# Designing a minibinder against the IS66 accessory protein TnpB

The target is the IS66 family insertion sequence element accessory protein TnpB from Parabacteroides distasonis.

Target sequence: MFSLNESLVYYLYPRYITAGKGIECLYELIRSQMGADPLNGDVYLFFNKKRDLVKILHWDTDGFILDFQRFDTTV

Starting binder sequence: QKSRNERLLERIRAAFDTSVDIPPPVKVEAESNGAIVIKINLDGDQRGDKSREVIRTIIRTARRALDAARRA

Folding the sequences together gives this model.
């Protein structure tokens, strides 16, 4: 008798963000422009204009995790 | 604005249709506020390296779709 509530939901912010946006700015973007609750544990993706950097924000138990990933677009 | 989000939505759906790294079903929806929602189901023991692999695949796929929409 196991409940399968483990769905992963990823939100993609459709506009680019500028460098320097931290957790507080991204939190407000999620609430005000995406209509979502960032405390729900879902994953939120934000790309810069060149799309060589993504910021990944999610709530984990008692805190936000903000992760960064950089891509090489020219190899 | 809605048409831009619809083009992005279509490209993301197409990119996930060709992905073999993410188990179906993958649902991609556009919210009226412009957000794109990607829903996946991970079965079993997906919390370790597989979770990171799936996240990286989602990010790479979304990035490719954004690039394609911008160039079009």
């Amino acid at each position: 008798m196991f409940s399968l509530n483990e769905s992963l939901v990823y939100y993609l912010y459709p506009r680019y963000i500028t460098a320097g946006k931290g957790i507080e700015c991204l939190y407000e973007l999620i609430r005000s422009q995406m209509g979502a609750d960032p405390l729900n544990g879902d994953v939120y993706l934000f790309f810069n204009k060149k799309r060589d950097l993504v910021k990944i924000l999610h709530w984990d138990t008692d805190g936000f995790i903000l992760d960064f990933q950089r891509f090489d677009t020219t190899v | 604005q809605k048409s831009r989000n619809e083009r992005l939505l279509e490209r993301i759906r197409a990119a996930f249709d060709t992905s073999v790294d993410i188990p179906p079903p993958v649902k991609v929806e556009a919210e009226s506020n412009g957000a794109i929602v990607i829903k996946i189901n991970l079965d079993g023991d997906q919390r370790g390296d597989k979770s990171r692999e799936v996240i990286r695949t989602i990010i790479r796929t979304a990035r490719r779709a954004l690039d394609a929409a911008r160039r079009a």

All structures and effects on binding described here are computed predictions, not measurements.

## The binder's helices and second strand

The first step changes Ser51 to Arg in the binder's second helix. Predicted effect on affinity: none. The serine has no consistent partner, while the longer arginine reaches target Leu8. That extra contact apparently adds little, and the starting sequence remains the working design.

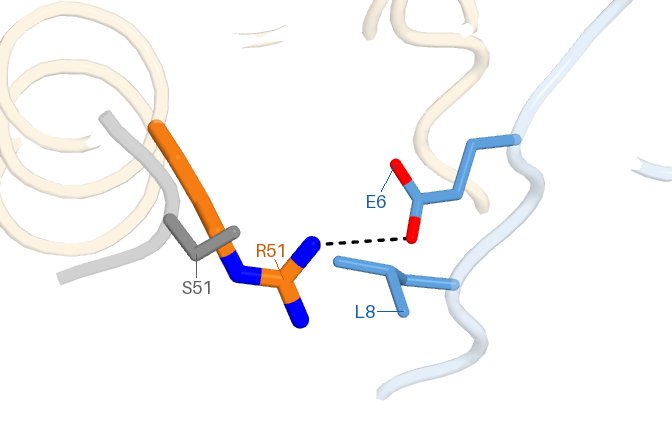
Binder Ser51 to Arg near target Glu6 and Leu8, with the old side chain gray, the new one orange and target residues blue. These views use one predicted model apiece and draw its polar contacts as dashes; the description keeps to bonds found in a majority of the models.

Next, Leu42 to Ala in the binder's second strand, with Arg63 to Val in its second helix, is a predicted loss for binding. Leu42 normally rests against target Leu8. Arg63 lies along target Phe47, Arg51 and Phe71 and hydrogen-bonds to the Arg51 backbone. Shortening both plausibly removes too much packing, but the variant has no reliable docked structure to check, and it is dropped.

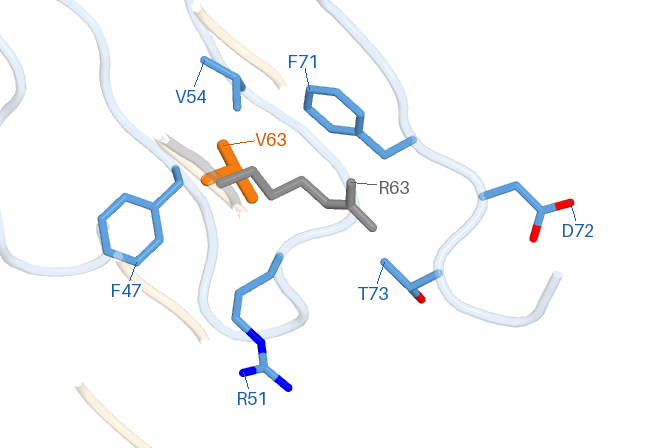
Binder Arg63 to Val, with target Phe47, Arg51, Val54 and Phe71 among the residues shown.

A variant with Arg4 to Lys and Ile12 to Arg in the first helix, plus Asp67 to Glu in the second, should bind less tightly than the working design. Its placement is uncertain. The mutations at 4 and 67 preserve charge, near target Arg15 and Arg51 respectively. Ile12 only grazes target Leu12, but putting a charge in this hydrophobic spot is the most drastic change and so a reasonable suspect. None is kept.

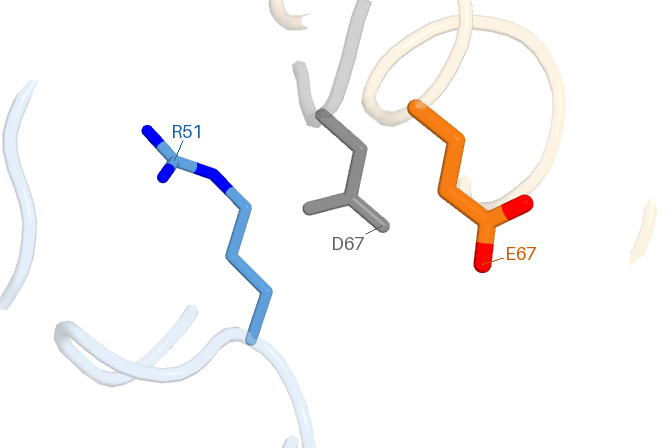
Binder Asp67 to Glu beside target Arg51, overlaid on the earlier design's pose.

It seems from the prediction that Ile36 to Tyr, in the binder's second strand, is inconsequential for binding. Both residues form a main-chain hydrogen bond with target Leu12, and the tyrosine also touches target Pro14. Strand pairing uses backbone atoms, which may explain why either side chain serves. Ile36 stays.

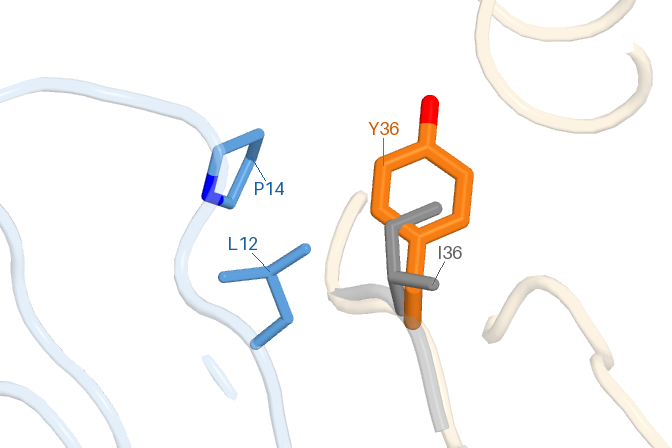
Binder Ile36 to Tyr beside target Leu12 and Pro14.

Expected affinity after Asn5 to Tyr in the first helix, Val37 to Met in the second strand and Arg63 to Val in the second helix: unchanged. Tyr5 firms up a marginal contact with target Pro14, and Met37 covers target Val9 as well as Tyr11. Binder Glu31 also reaches that tyrosine. Against this, Val63 keeps target Phe47 and Phe71 but loses Arg51, and binder Ile59 leaves Phe47.

The working design stays as it is. Since Val63 is tolerated here, suspicion for the second step shifts toward Leu42 to Ala, although gains elsewhere could be masking a cost.

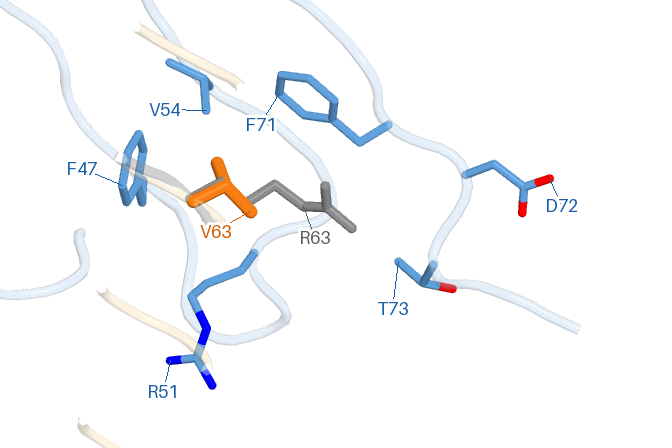
Binder Arg63 to Val amid target residues including Phe47, Arg51 and Phe71.

## Around target Arg51

The next step combines Val37 to Thr in the second strand with Arg56 to Lys and Leu66 to Arg in the second helix. Predicted effect on affinity: detrimental, with no dependable model of the complex. Val37 normally meets target Tyr11, Arg56 just brushes target Gln69, and Leu66 sits against target Phe47 and Arg51. A polar threonine may suit the aromatic ring less well, or Arg66 may be repelled by the target's arginine. The step cannot separate these explanations, and the variant is discarded.

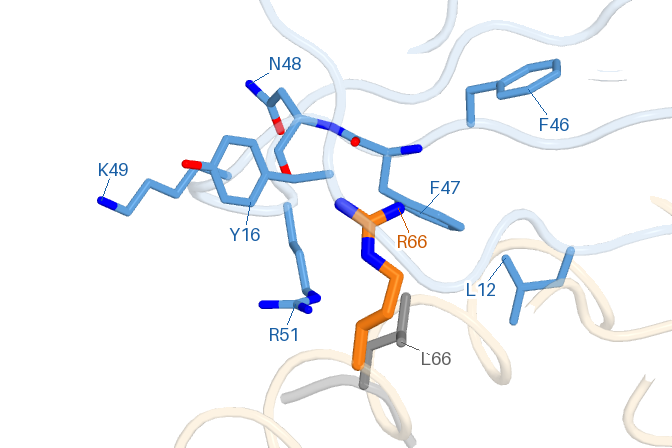
Binder Leu66 to Arg near target Leu12, Phe47, Lys49 and Arg51, overlaid on the earlier design's pose.

Asp67 to Arg, alone in the binder's second helix, is a predicted gain for binding. The aspartate lies against target Arg51. The arginine keeps that contact and adds a hydrogen bond to the backbone of target Val75, while binder Leu66 picks up target Leu12. Charge alone would argue for aspartate, so the benefit probably comes from the arginine's reach. Arg67 enters the working design.

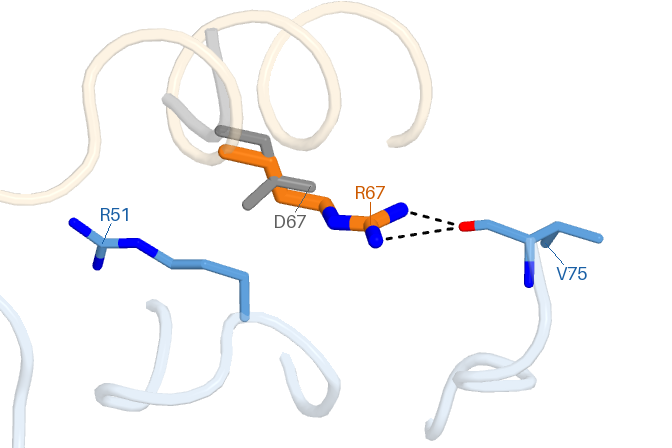
Binder Asp67 to Arg with target Arg51 and Val75.

## The paired strands and the helix beside them

With Ile12 to Met in the first helix, Ile36 to Leu in the second strand and Arg47 to His in a loop, the binder should hold the target far less tightly. No trustworthy complex emerges. Ile12 and Arg47 only skim target Leu12 and Asn5, and the backbone bond from position 36 to target Leu12 has already survived a tyrosine. The contacts do not explain so large a drop, and the mutations are left behind.

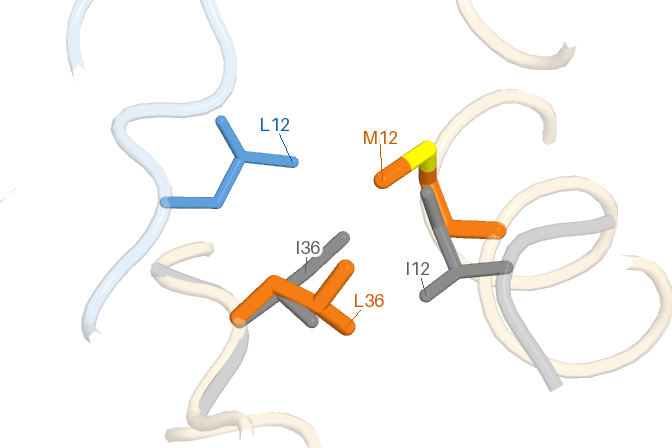
Binder Ile36 to Leu and Ile12 to Met around target Leu12.

It seems that Asn33 to Asp in a loop, Ile38 to Pro in the second strand and Arg63 to Val in the second helix are together strongly unfavorable to predicted binding. The variant cannot be placed reliably and is dropped. Asn33 normally hydrogen-bonds to the backbone of target Met34, and Ile38 pairs its backbone with target Tyr10. Proline has no amide hydrogen to donate and distorts strands, making it the likeliest cause, although the other mutations, including the shortening at 63, may contribute.

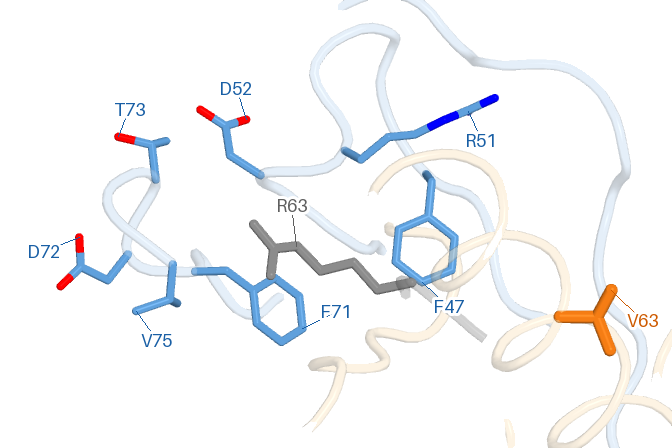
Binder Arg63 to Val near target Phe47, Arg51, Phe71 and Val75, overlaid on the earlier design's pose.

Modelled affinity after Ile40 to Val in the second strand and Ile55 to Arg in the second helix: improved. Val40 retains the backbone bond with target Leu8 but gives up contact with target Tyr10. Arg55 still lies on that tyrosine, as the isoleucine does, and adds packing with target Ile56 and a salt bridge to target Asp67. Nearby, binder Val54 gains target Leu8, while binder Ile59 loses target Val54.

Arginine's hydrocarbon stem can cover a ring while its charged tip finds an acid, which may account for the gain. Both mutations are carried forward.

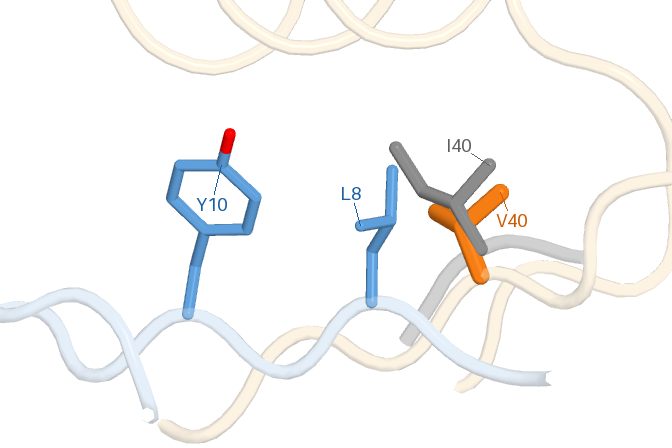
Binder Ile40 to Val beside target Leu8 and Tyr10.

Now Arg63 to Ala and Leu66 to Met in the second helix are joined by Ala72 to Gln at the binder's tail. Predicted effect on affinity: detrimental. Ala63 still touches target Phe47 and Phe71 but loses the packing and hydrogen bond with target Arg51. Met66 keeps the leucine's partners and forms a backbone hydrogen bond to that arginine. Gln72 has no stable partner, where alanine had only glancing ones.

Binder Val54 and Arg55 also lose target Leu8 and Ile56, respectively, suggesting that the helix sits less snugly. The variant is not kept.

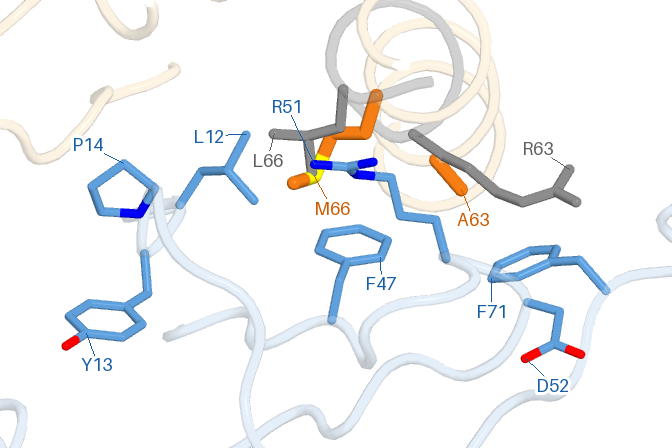
Binder Arg63 to Ala and Leu66 to Met, with target Leu12, Phe47, Arg51 and Phe71 among the residues shown.

## The edges of the interface

Taken together, Lys39 to Arg and Asn41 to Thr in the second strand and Arg70 to Asp in the second helix are a predicted gain for binding. Position 39 stays on target Val9. Thr41 settles against target Asn5, whereas the asparagine only grazes target Glu6 and Ser7. Arg70 has no lasting contact in the working design, but Asp70 forms a salt bridge with target Arg51. Binder Arg47 also gains one with target Glu6.

An acid facing the target's basic loop is an appealing explanation, though it is not tested alone. All three mutations join the working design.

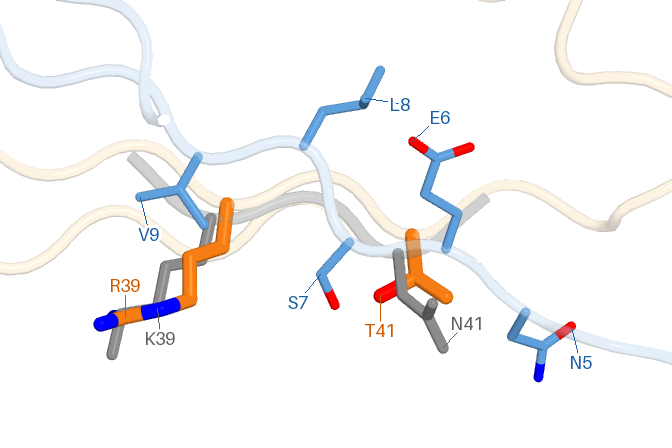
Binder Lys39 to Arg and Asn41 to Thr along target Asn5 through Val9.

The variant carrying Ala35 to Pro in the second strand and Ser51 to Arg in the second helix should bind about as well as the working design. Pro35 keeps target Met34 and adds Tyr11, and binder Arg51 again reaches target Leu8. However, binder Asn33 loses its hold on target Met34, and binder Arg4 comes near the like-charged target Arg51. Neither mutation is kept. Proline is probably tolerated here because position 35, unlike 38, makes no backbone bond to the target.

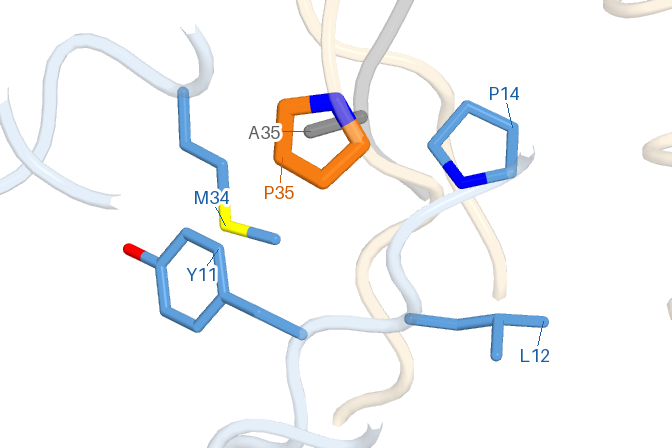
Binder Ala35 to Pro with target Tyr11, Leu12, Pro14 and Met34.

It seems that Asn33 to Phe in the loop and Val40 to Ile in the second strand are jointly inconsequential for predicted binding. Phe33 trades the hydrogen bond to target Met34 for packing across Met34 and Gly35. Ile40 pairs with the backbone of target Leu8 just as valine does. The working design is unchanged, and the harmless return of isoleucine hints that Arg55 supplies the earlier gain.

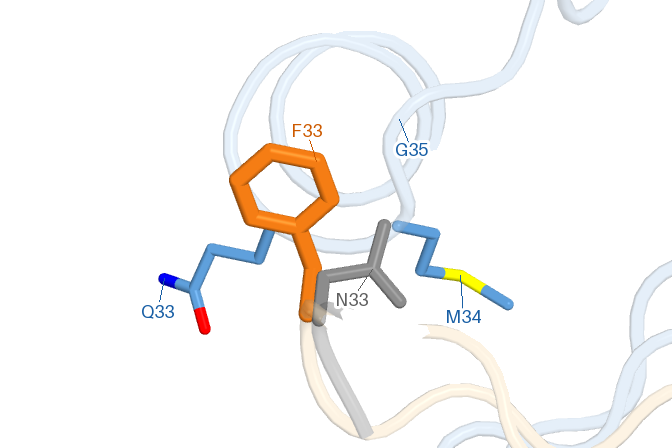
Binder Asn33 to Phe beside target Gln33, Met34 and Gly35.

Expected affinity after Arg39 to Lys, a reversion in the second strand: unchanged. Either side chain lies on target Val9, so Arg39, which stays, is unlikely to explain the gain it arrived with. The salt bridge from binder Arg47 to target Glu6 disappears at no evident cost, suggesting that it matters little.

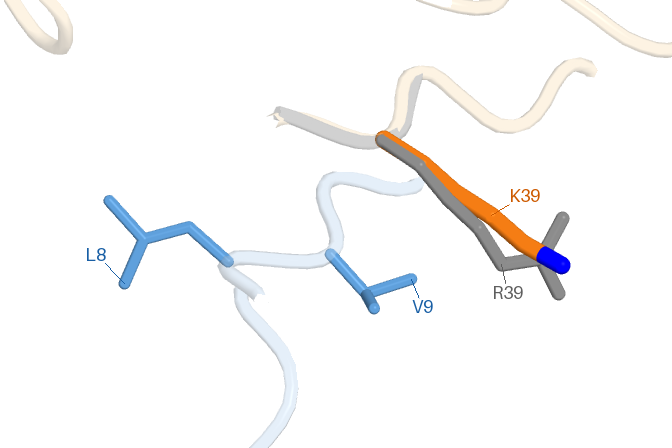
Binder Arg39 to Lys next to target Leu8 and Val9.

## The hydrophobic patch and the target's strand

The following step changes Ala62 to Arg in the binder's second helix. Predicted effect on affinity: strongly detrimental. The alanine only lightly touches target Leu12 and Phe47, and the arginine variant has no credible bound arrangement. A long, charged side chain probably finds neither room nor a partner in this hydrophobic space. A residue with little contact may matter precisely because it is small, and Ala62 stays.

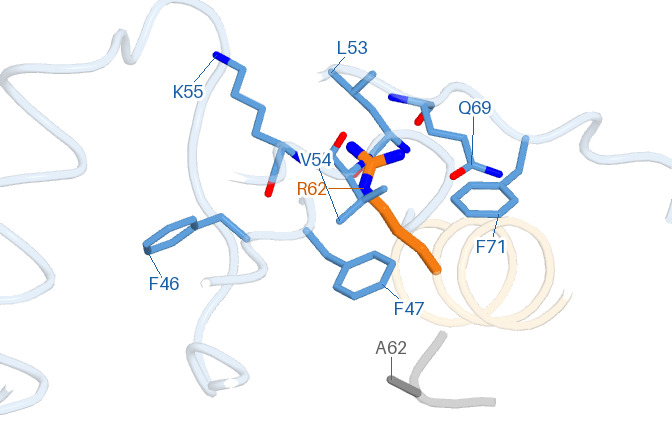
Binder Ala62 to Arg near target Phe47, Val54, Gln69 and Phe71, overlaid on the earlier design's pose.

Val37 to Leu and Arg39 to His in the second strand, combined with Leu66 to Ala in the second helix, are a predicted gain for binding. Leu37 keeps target Tyr11, and His39 keeps target Val9 while adding a hydrogen bond to target Ser7. Ala66 gives up target Leu12 and Phe47 but still touches Arg51.

Elsewhere, binder Leu8 gains target Leu12, binder Glu31 meets target Tyr11, and binder Ser51 hydrogen-bonds to target Glu6. Binder Arg47 loses its salt bridge, and binder Ile59 leaves target Phe71. The spread of changes suggests that the interface resettles, with no single mutation clearly responsible. All three are kept.

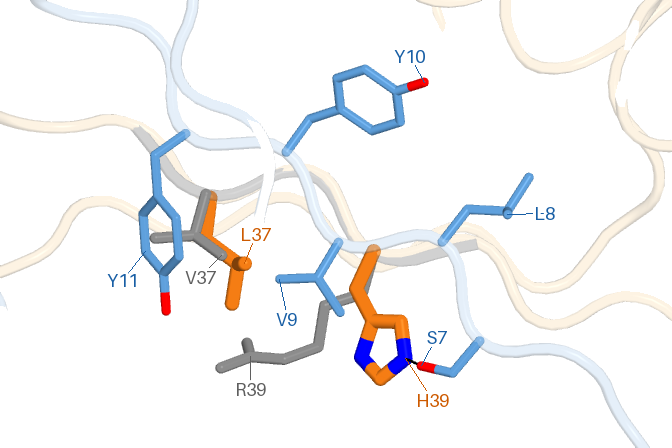
Binder Arg39 to His and Val37 to Leu along target Ser7 through Tyr11.

## What the target asks of a binder

That last variant is the best design overall, with a confidently modelled interface and far better predicted binding than the start.

Final binder sequence: QKSRNERLLERIRAAFDTSVDIPPPVKVEAESNGAILIHVTLDGDQRGDKSREVRRTIIRTARRAARAADRA

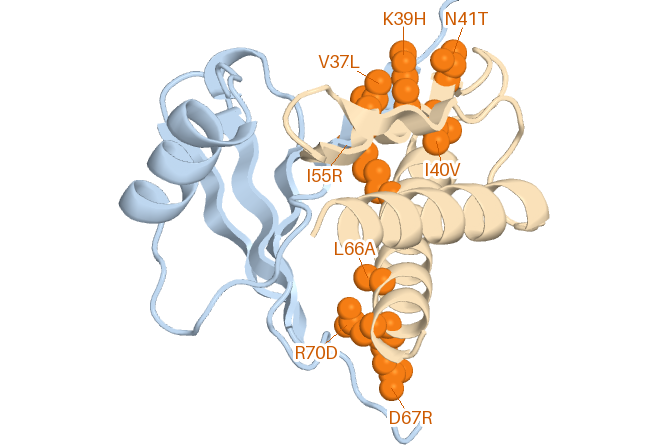
The whole final complex, with the target pale blue, the binder pale orange and side chains that differ from the start as orange spheres.

The predictions favor a continuous strand pairing, in which binder residues 36, 38, 40, 42 and 44 bond to the backbones of target Leu12, Tyr10, Leu8, Glu6 and Leu4. Along it, they favor a hydrophobic residue at 37 for target Tyr11, leucine at 42 for target Leu8, and a side chain at 39 that covers target Val9, with histidine also reaching Ser7.

On the second helix, the favored design uses nonpolar Val54, Ile58 and Ile59 to cover target Leu8, Tyr10, Leu45 and Ile56 between them. Arg55 combines packing with a salt bridge, now to target Glu6. Arg63 spans target Phe47 and Phe71, while a small residue at 66, arginine at 67 and an acid at 70 gather around target Arg51.

The clearest thing to avoid is a large, charged residue at binder position 62. Proline within the paired strand, a shortened Leu42 and arginine at 12 or 66 are also suspect, though each appears only alongside other mutations. Extra peripheral packing, as from Tyr36 or binder Arg51, brings no predicted benefit.